The target is the type III secretion chaperone SycN from Verrucomicrobiota.

Target sequence: MTDEIQTFGENIGIPGLAFNKHGVIHLSIENVGELFFETNENHLLIYLLKDYAHDTDSLLWKALNLSHTTTFDFNRLFNPILTENNFLGFLFRFNKNDLQLPDIYKALDQLKELHDLCKIP

Starting binder sequence: QIRALDDYRPRARGFRGVPSPEELEALKKSGNPAMIKFARVYEKFAKENGPPKGPSASELGRRLSAADDAPFQ

All structures and binding effects described here are computed predictions, not measurements.

## Variant 1: positions 13 and 38

The starting binder, the first parent, receives methionine in place of Arg13 and asparagine in place of Phe38. Computed binding goes down sharply. Met13 still touches target Glu84 but lacks the arginine's salt bridge and backbone hydrogen bond to it. Asn38, in the binder's helix, sets a polar amide against target Leu60 and Leu82, which suit a hydrophobic ring better. Either change could be costly.

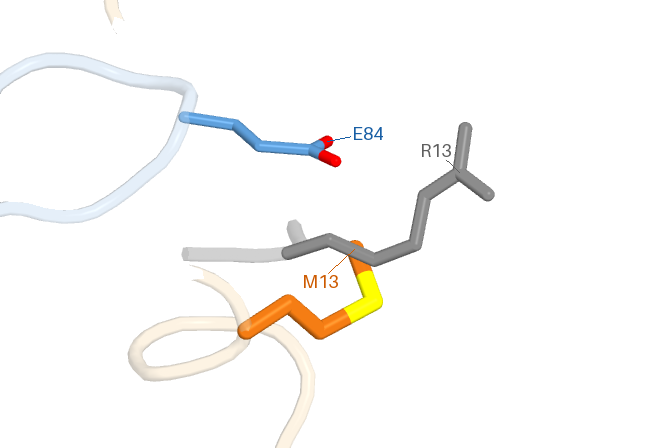
Methionine in place of Arg13 beside target Glu84, with the old side chain gray, the new one orange and the target blue. Throughout, dashed lines are the polar contacts of just the one model drawn; the discussion ignores those that don't recur across predictions.

## Variant 2: positions 35 and 71

Lysine in place of Met35, with methionine in place of Pro71, is predicted to weaken binding. Met35 lies against target Leu82, Thr83 and Glu84, whereas lysine offers only a salt bridge to Glu84, perhaps too little for the packing lost. Met71 merely grazes target His22.

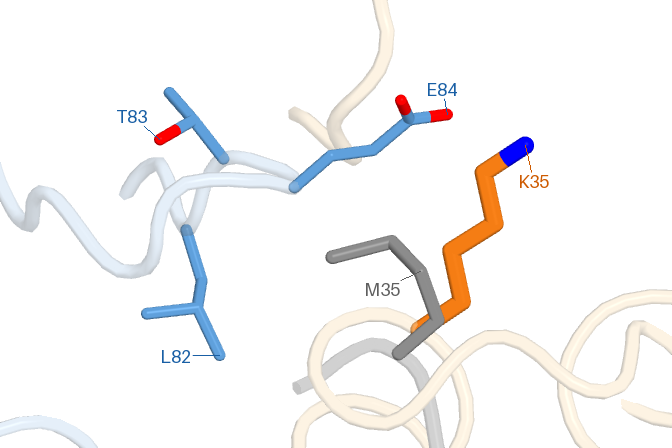
Lysine in place of Met35, with target Leu82, Thr83 and Glu84.

## Variant 3: positions 2, 7 and 51

With valine in place of Ile2, glutamate in place of Asp7 and leucine in place of Pro51, the design is a poorer predicted binder. Ile2, on the binder's strand, nestles among target Ile12, Ile14, Leu27 and Ile29, and the shorter valine loses that hydrophobic fit. Glu7 stays peripheral and Leu51 meets target His68, but the whole binder shifts, so the cause is hard to locate.

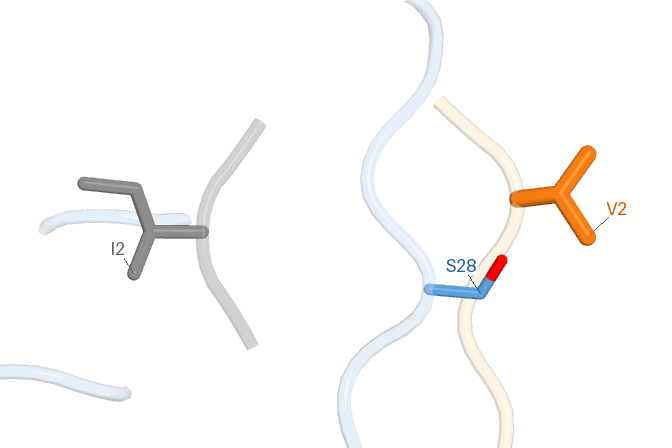
Valine in place of Ile2 near target Ser28, with the old binder laid onto the new pose.

## Variant 4: positions 8 and 55

Tryptophan in place of Tyr8 and phenylalanine in place of Pro55 are together predicted to strengthen binding. Tyr8 has no steady partner, while the larger indole covers target His22, Val24 and His26. Phe55 keeps the proline's contact with target Arg93, reaches Leu77 and hydrogen-bonds to Asn79 through its backbone. Both loop residues plausibly bury more surface. This variant becomes the parent.

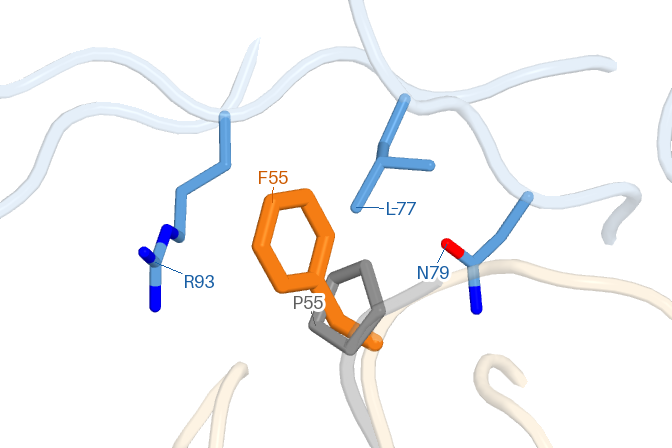
Phenylalanine in place of Pro55, with target Leu77, Asn79 and Arg93.

## Variant 5: positions 1, 14 and 55

This variant carries valine in place of Gln1, alanine in place of Gly14 and proline in place of Phe55. It is predicted to bind far more weakly. Val1 and Ala14 add packing against target Glu30 and Thr83, respectively, but Pro55 gives up the target's Leu77 and the hydrogen bond to its Asn79. That suggests the phenylalanine matters, although alanine could also strain a loop that relies on glycine's flexibility.

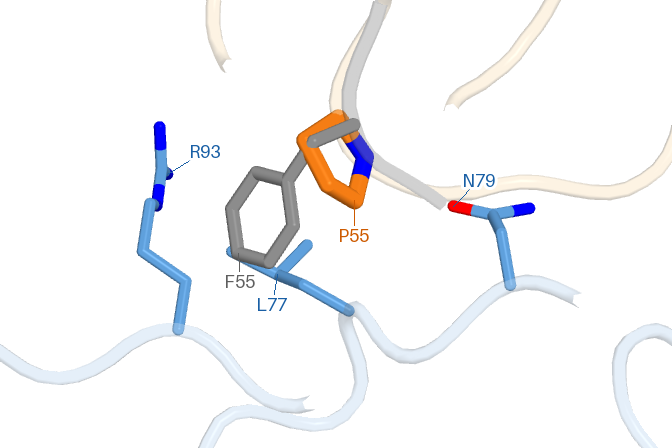
Proline in place of Phe55, with target Leu77, Asn79 and Arg93.

## Variant 6: positions 1, 34 and 45

Asparagine in place of Gln1, leucine in place of Ala34 and glutamate in place of Phe45 are expected to hurt greatly. The complex cannot be modelled reliably, so only the parent's contacts offer clues. Phe45 rests against target Trp61, Leu64, Asn65 and His68, a largely nonpolar setting ill suited to a charge. Leu34 might also crowd target Leu82 and Glu84.

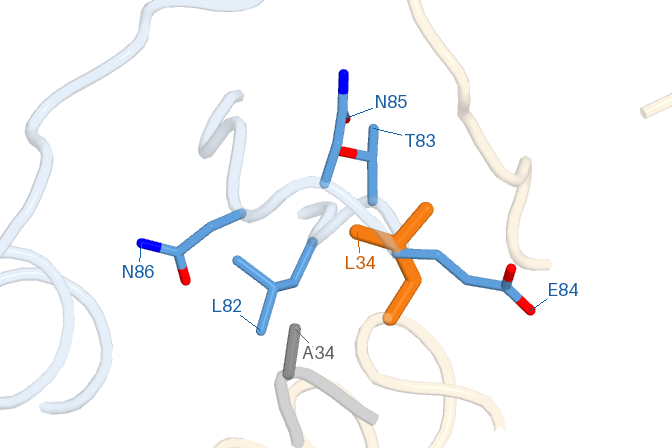
Leucine in place of Ala34 near target Leu82, Thr83, Glu84, Asn85 and Asn86, with the variant laid onto the parent's pose.

## Variant 7: positions 8 and 53

Given serine in place of Trp8 and alanine in place of Lys53, the binder's computed binding goes down. Ser8 hydrogen-bonds to target Asn20 and His26 but no longer covers His22 and Val24. Position 53 makes only glancing contact either way, so losing the broad ring is the likelier explanation.

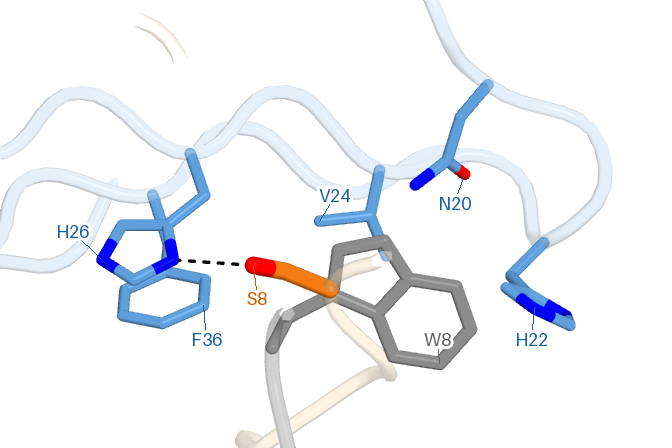
Serine in place of Trp8, with target Asn20, His22, Val24, His26 and Phe36.

## Variant 8: positions 37, 45 and 59

Isoleucine in place of Lys37, leucine in place of Phe45 and tyrosine in place of Glu59 make a much poorer predicted binder. No dependable placement on the target emerges. Isoleucine cannot reproduce the lysine's salt bridge to target Asp57, and leucine lacks the ring that meets target Trp61 and His68, so either may contribute. The parent's Glu59 reaches target Arg93 through a backbone hydrogen bond, whose fate is unknown.

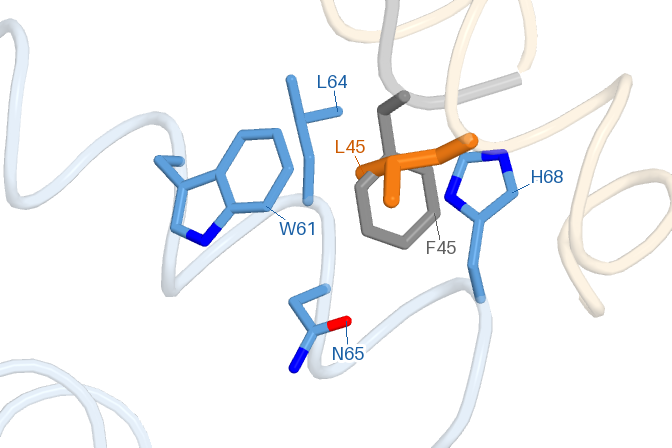
Leucine in place of Phe45, with target Trp61, Leu64, Asn65 and His68.

## Variant 9: positions 54, 55 and 62

Here the binder has serine in place of Gly54, glutamate in place of Phe55 and tyrosine in place of Arg62. It is predicted to bind more weakly. Ser54 hydrogen-bonds to the backbone of target Phe78, and Glu55 forms a salt bridge with target Arg93. However, the contact with target Leu77 disappears, and Tyr62 loses the arginine's hydrogen bond to target His22. The new polar bonds apparently fail to compensate, perhaps because water competes for them.

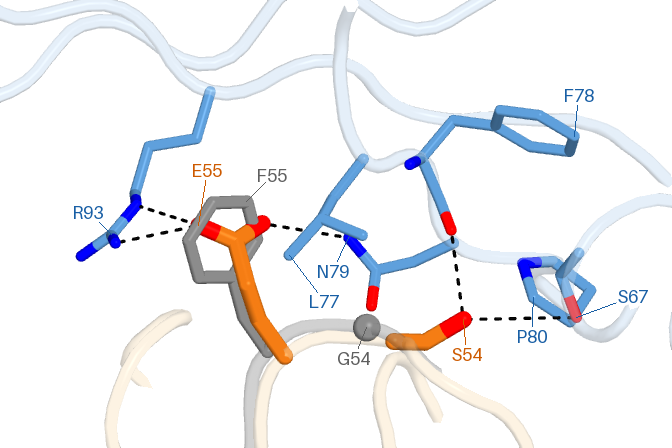
Glutamate in place of Phe55 and serine in place of Gly54, with target Ser67, Leu77, Phe78, Asn79, Pro80 and Arg93.

## Variant 10: positions 16 and 41

With glutamine in place of Arg16 and serine in place of Val41, computed binding falls steeply. Gln16 stays against target Ile81 and Leu91 but drops the salt bridge to Glu38. Ser41 keeps the valine's contact with target Leu60 and loses Trp61, probably weakening the helix's hydrophobic face. The two effects cannot be separated.

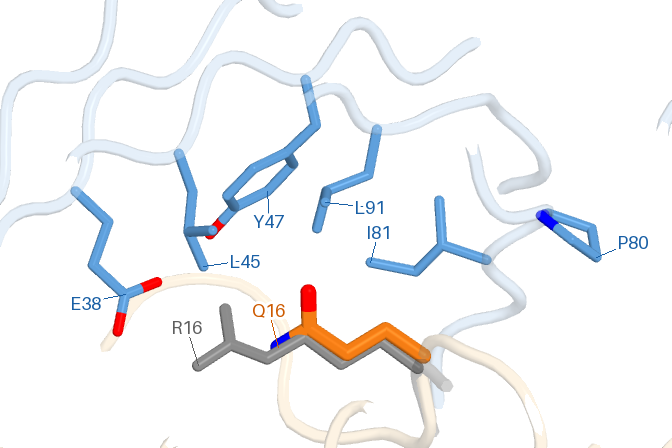
Glutamine in place of Arg16, with target Glu38, Leu45, Tyr47, Pro80, Ile81 and Leu91.

## Variant 11: positions 1 and 16

Tyrosine in place of Gln1, alongside tryptophan in place of Arg16, is expected to hurt binding. Tyr1 keeps the backbone hydrogen bond to target Glu30 and adds packing there. Trp16 gains target Tyr47 and a backbone hydrogen bond to Asn79 but forfeits the Glu38 salt bridge, and binder Arg13 loses its own to target Glu84. Those losses may outweigh the added surface.

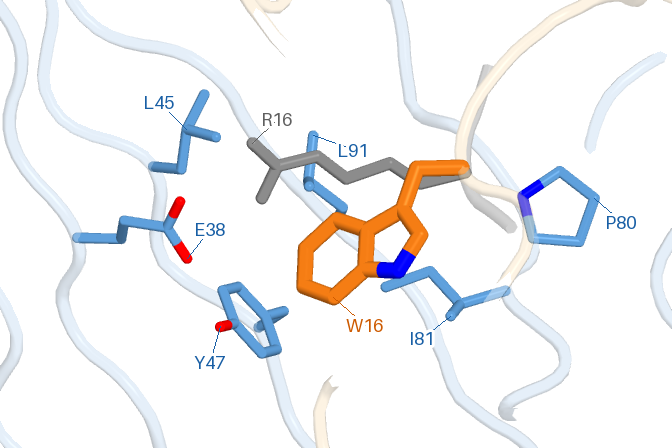
Tryptophan in place of Arg16, with target Glu38, Leu45, Tyr47, Pro80, Ile81 and Leu91.

## Variant 12: positions 11 and 15

Lysine in place of Arg11 and isoleucine in place of Phe15 leave predicted binding about the same. Both charged side chains at position 11 only skim target Phe36. Position 15 hydrogen-bonds to target Leu82 through its backbone, which isoleucine does equally well. The parent is retained.

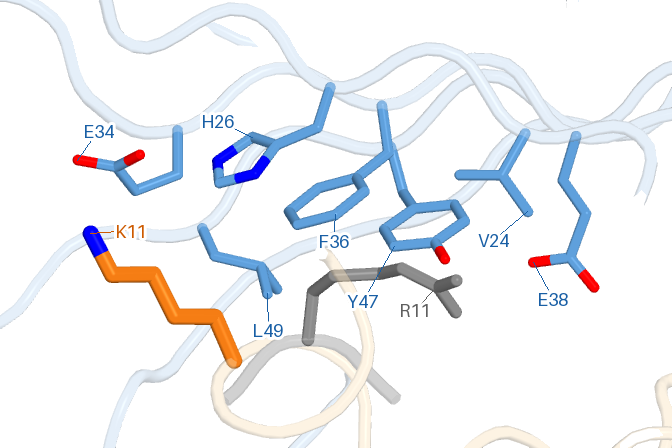
Lysine in place of Arg11, with target Val24, His26, Glu34, Phe36, Glu38, Tyr47 and Leu49.

## Variant 13: positions 17 and 61

Putting glutamine in place of Gly17 and lysine in place of Gly61 is predicted to weaken binding greatly. Neither new side chain gains a firm contact. The binder shifts, and its Arg13 and Phe15 lose their backbone hydrogen bonds to target Glu84 and Leu82. One or both glycines may permit a loop shape that larger residues disfavor.

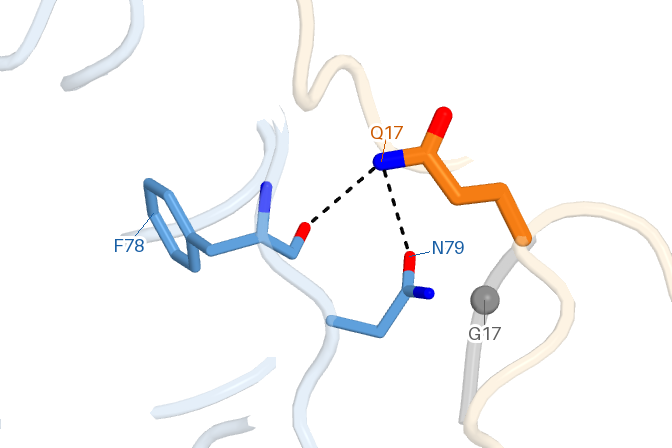
Glutamine in place of Gly17 near target Phe78 and Asn79, with the old binder laid onto the new pose.

## Variant 14: positions 5, 11 and 63

With glutamate in place of Leu5, isoleucine in place of Arg11 and proline in place of Arg63, computed binding goes up. Where arginine barely makes contact, Ile11 settles against target Glu34, Phe36 and Phe87 and forms a backbone hydrogen bond to Thr83. Glu5 preserves the contacts with target His26 and Ser28, and position 63 still has no steady partner. The hydrophobic fit of Ile11 is the likeliest benefit, though it is not tested alone. All three mutations pass into the new parent.

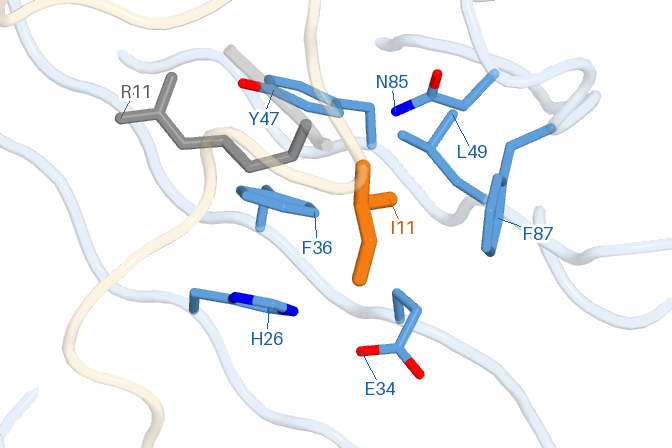
Isoleucine in place of Arg11, with target His26, Glu34, Phe36, Tyr47, Leu49, Asn85 and Phe87.

## Variant 15: positions 16 and 18

A variant with tyrosine in place of Arg16 and asparagine in place of Val18 is a better predicted binder. Tyr16 trades the salt bridge to target Glu38 for packing against Tyr47, Ile81 and Leu91. Asn18 hydrogen-bonds to target Asn79, which valine only brushes. That salt bridge is evidently dispensable here. Tryptophan reaches the same patch in variant 11, so the different outcome may reflect ring size, the accompanying mutations or the changed parent. This variant is carried forward.

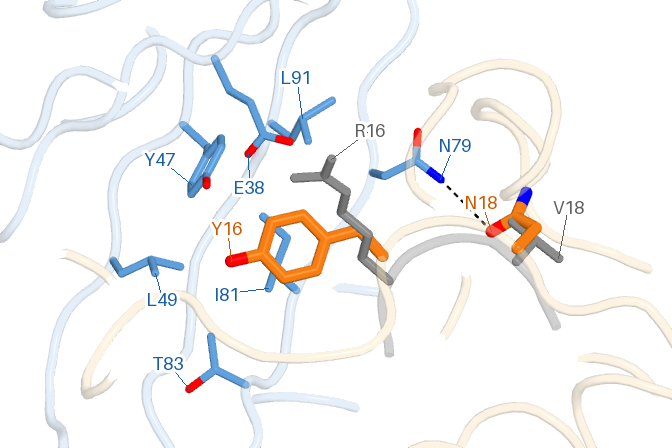
Tyrosine in place of Arg16 and asparagine in place of Val18, with target Glu38, Tyr47, Leu49, Asn79, Ile81, Thr83 and Leu91.

## Variant 16: positions 45, 52 and 62

Isoleucine in place of Phe45, histidine in place of Pro52 and lysine in place of Arg62 send computed binding far down. Ile45 keeps the phenylalanine's partners, His52 gains a hydrogen bond to target Ser67 and nearby packing, and Lys62 retains the salt bridge that Arg62 now makes to target Glu38. These contacts do not explain the drop, although binder Arg9, Asn18 and Lys37 lose hydrogen bonds. Every variant replacing Phe45 fares much worse, hinting that its ring matters, but each has other mutations.

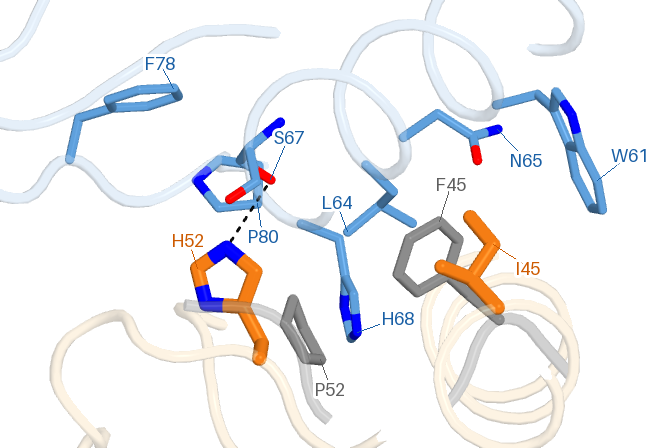
Isoleucine in place of Phe45 and histidine in place of Pro52, with target Trp61, Leu64, Asn65, Ser67, His68, Phe78 and Pro80.

## Variant 17: positions 4 and 34

Predicted binding is essentially unchanged by glutamine in place of Ala4 and glutamate in place of Ala34. Gln4 exchanges target Ile14 for Leu27. Glu34 keeps target Leu82 and Glu84 and adds Asn86, while binder Lys37 loses its salt bridge to target Asp57. Position 34 thus seems to have room, making crowding a less likely explanation for variant 6. The parent stays.

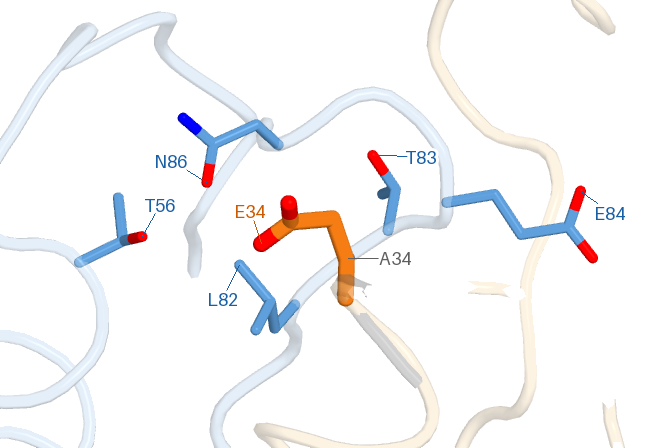
Glutamate in place of Ala34, with target Thr56, Leu82, Thr83, Glu84 and Asn86.

## What the target wants

The best design is variant 15, which combines the mutations of variants 4, 14 and 15 and is predicted to bind far more tightly than the starting binder.

Final binder sequence: QIRAEDDWRPIARGFYGNPSPEELEALKKSGNPAMIKFARVYEKFAKENGPPKGFSASELGRPLSAADDAPFQ

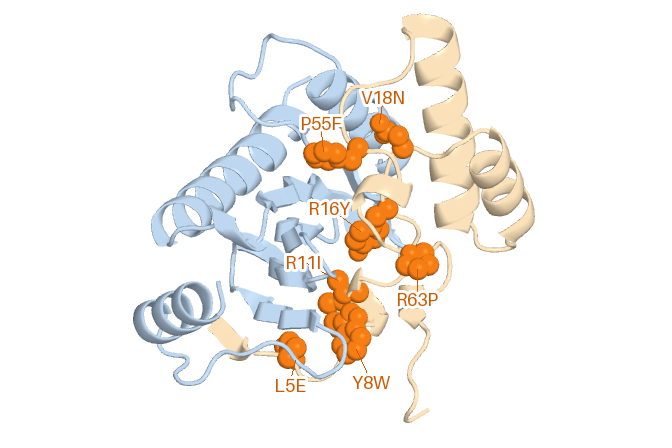
The final complex, with the target pale blue, the binder pale orange and side chains that differ from the start as orange spheres.

The predictions favor hydrophobic and aromatic loop residues: Trp8 over target His22, Val24 and His26; Ile11 against target Phe36 and Phe87; Tyr16 against target Tyr47, Ile81 and Leu91; and Phe55 beside target Leu77 and Arg93. They also favor keeping Ile2 in its hydrophobic site on the binder's strand, and the helical face of Met35, Phe38, Val41 and Phe45 against target Leu82, Leu60, Trp61 and Leu64.

Polar residues complete the modelled interface, with binder Lys37 paired to target Asp57, Arg62 to target Glu38 and Asn18 to target Asn79. Backbone hydrogen bonds hold the binder's strand to target His26, Ser28 and Glu30, and its Arg13 to target Glu84.

The predictions argue against shrinking the hydrophobic anchors, trading their packing for hydrogen bonds or salt bridges, and replacing binder Gly17 and Gly61 together. Since every variant combines mutations, each single-position preference remains an inference.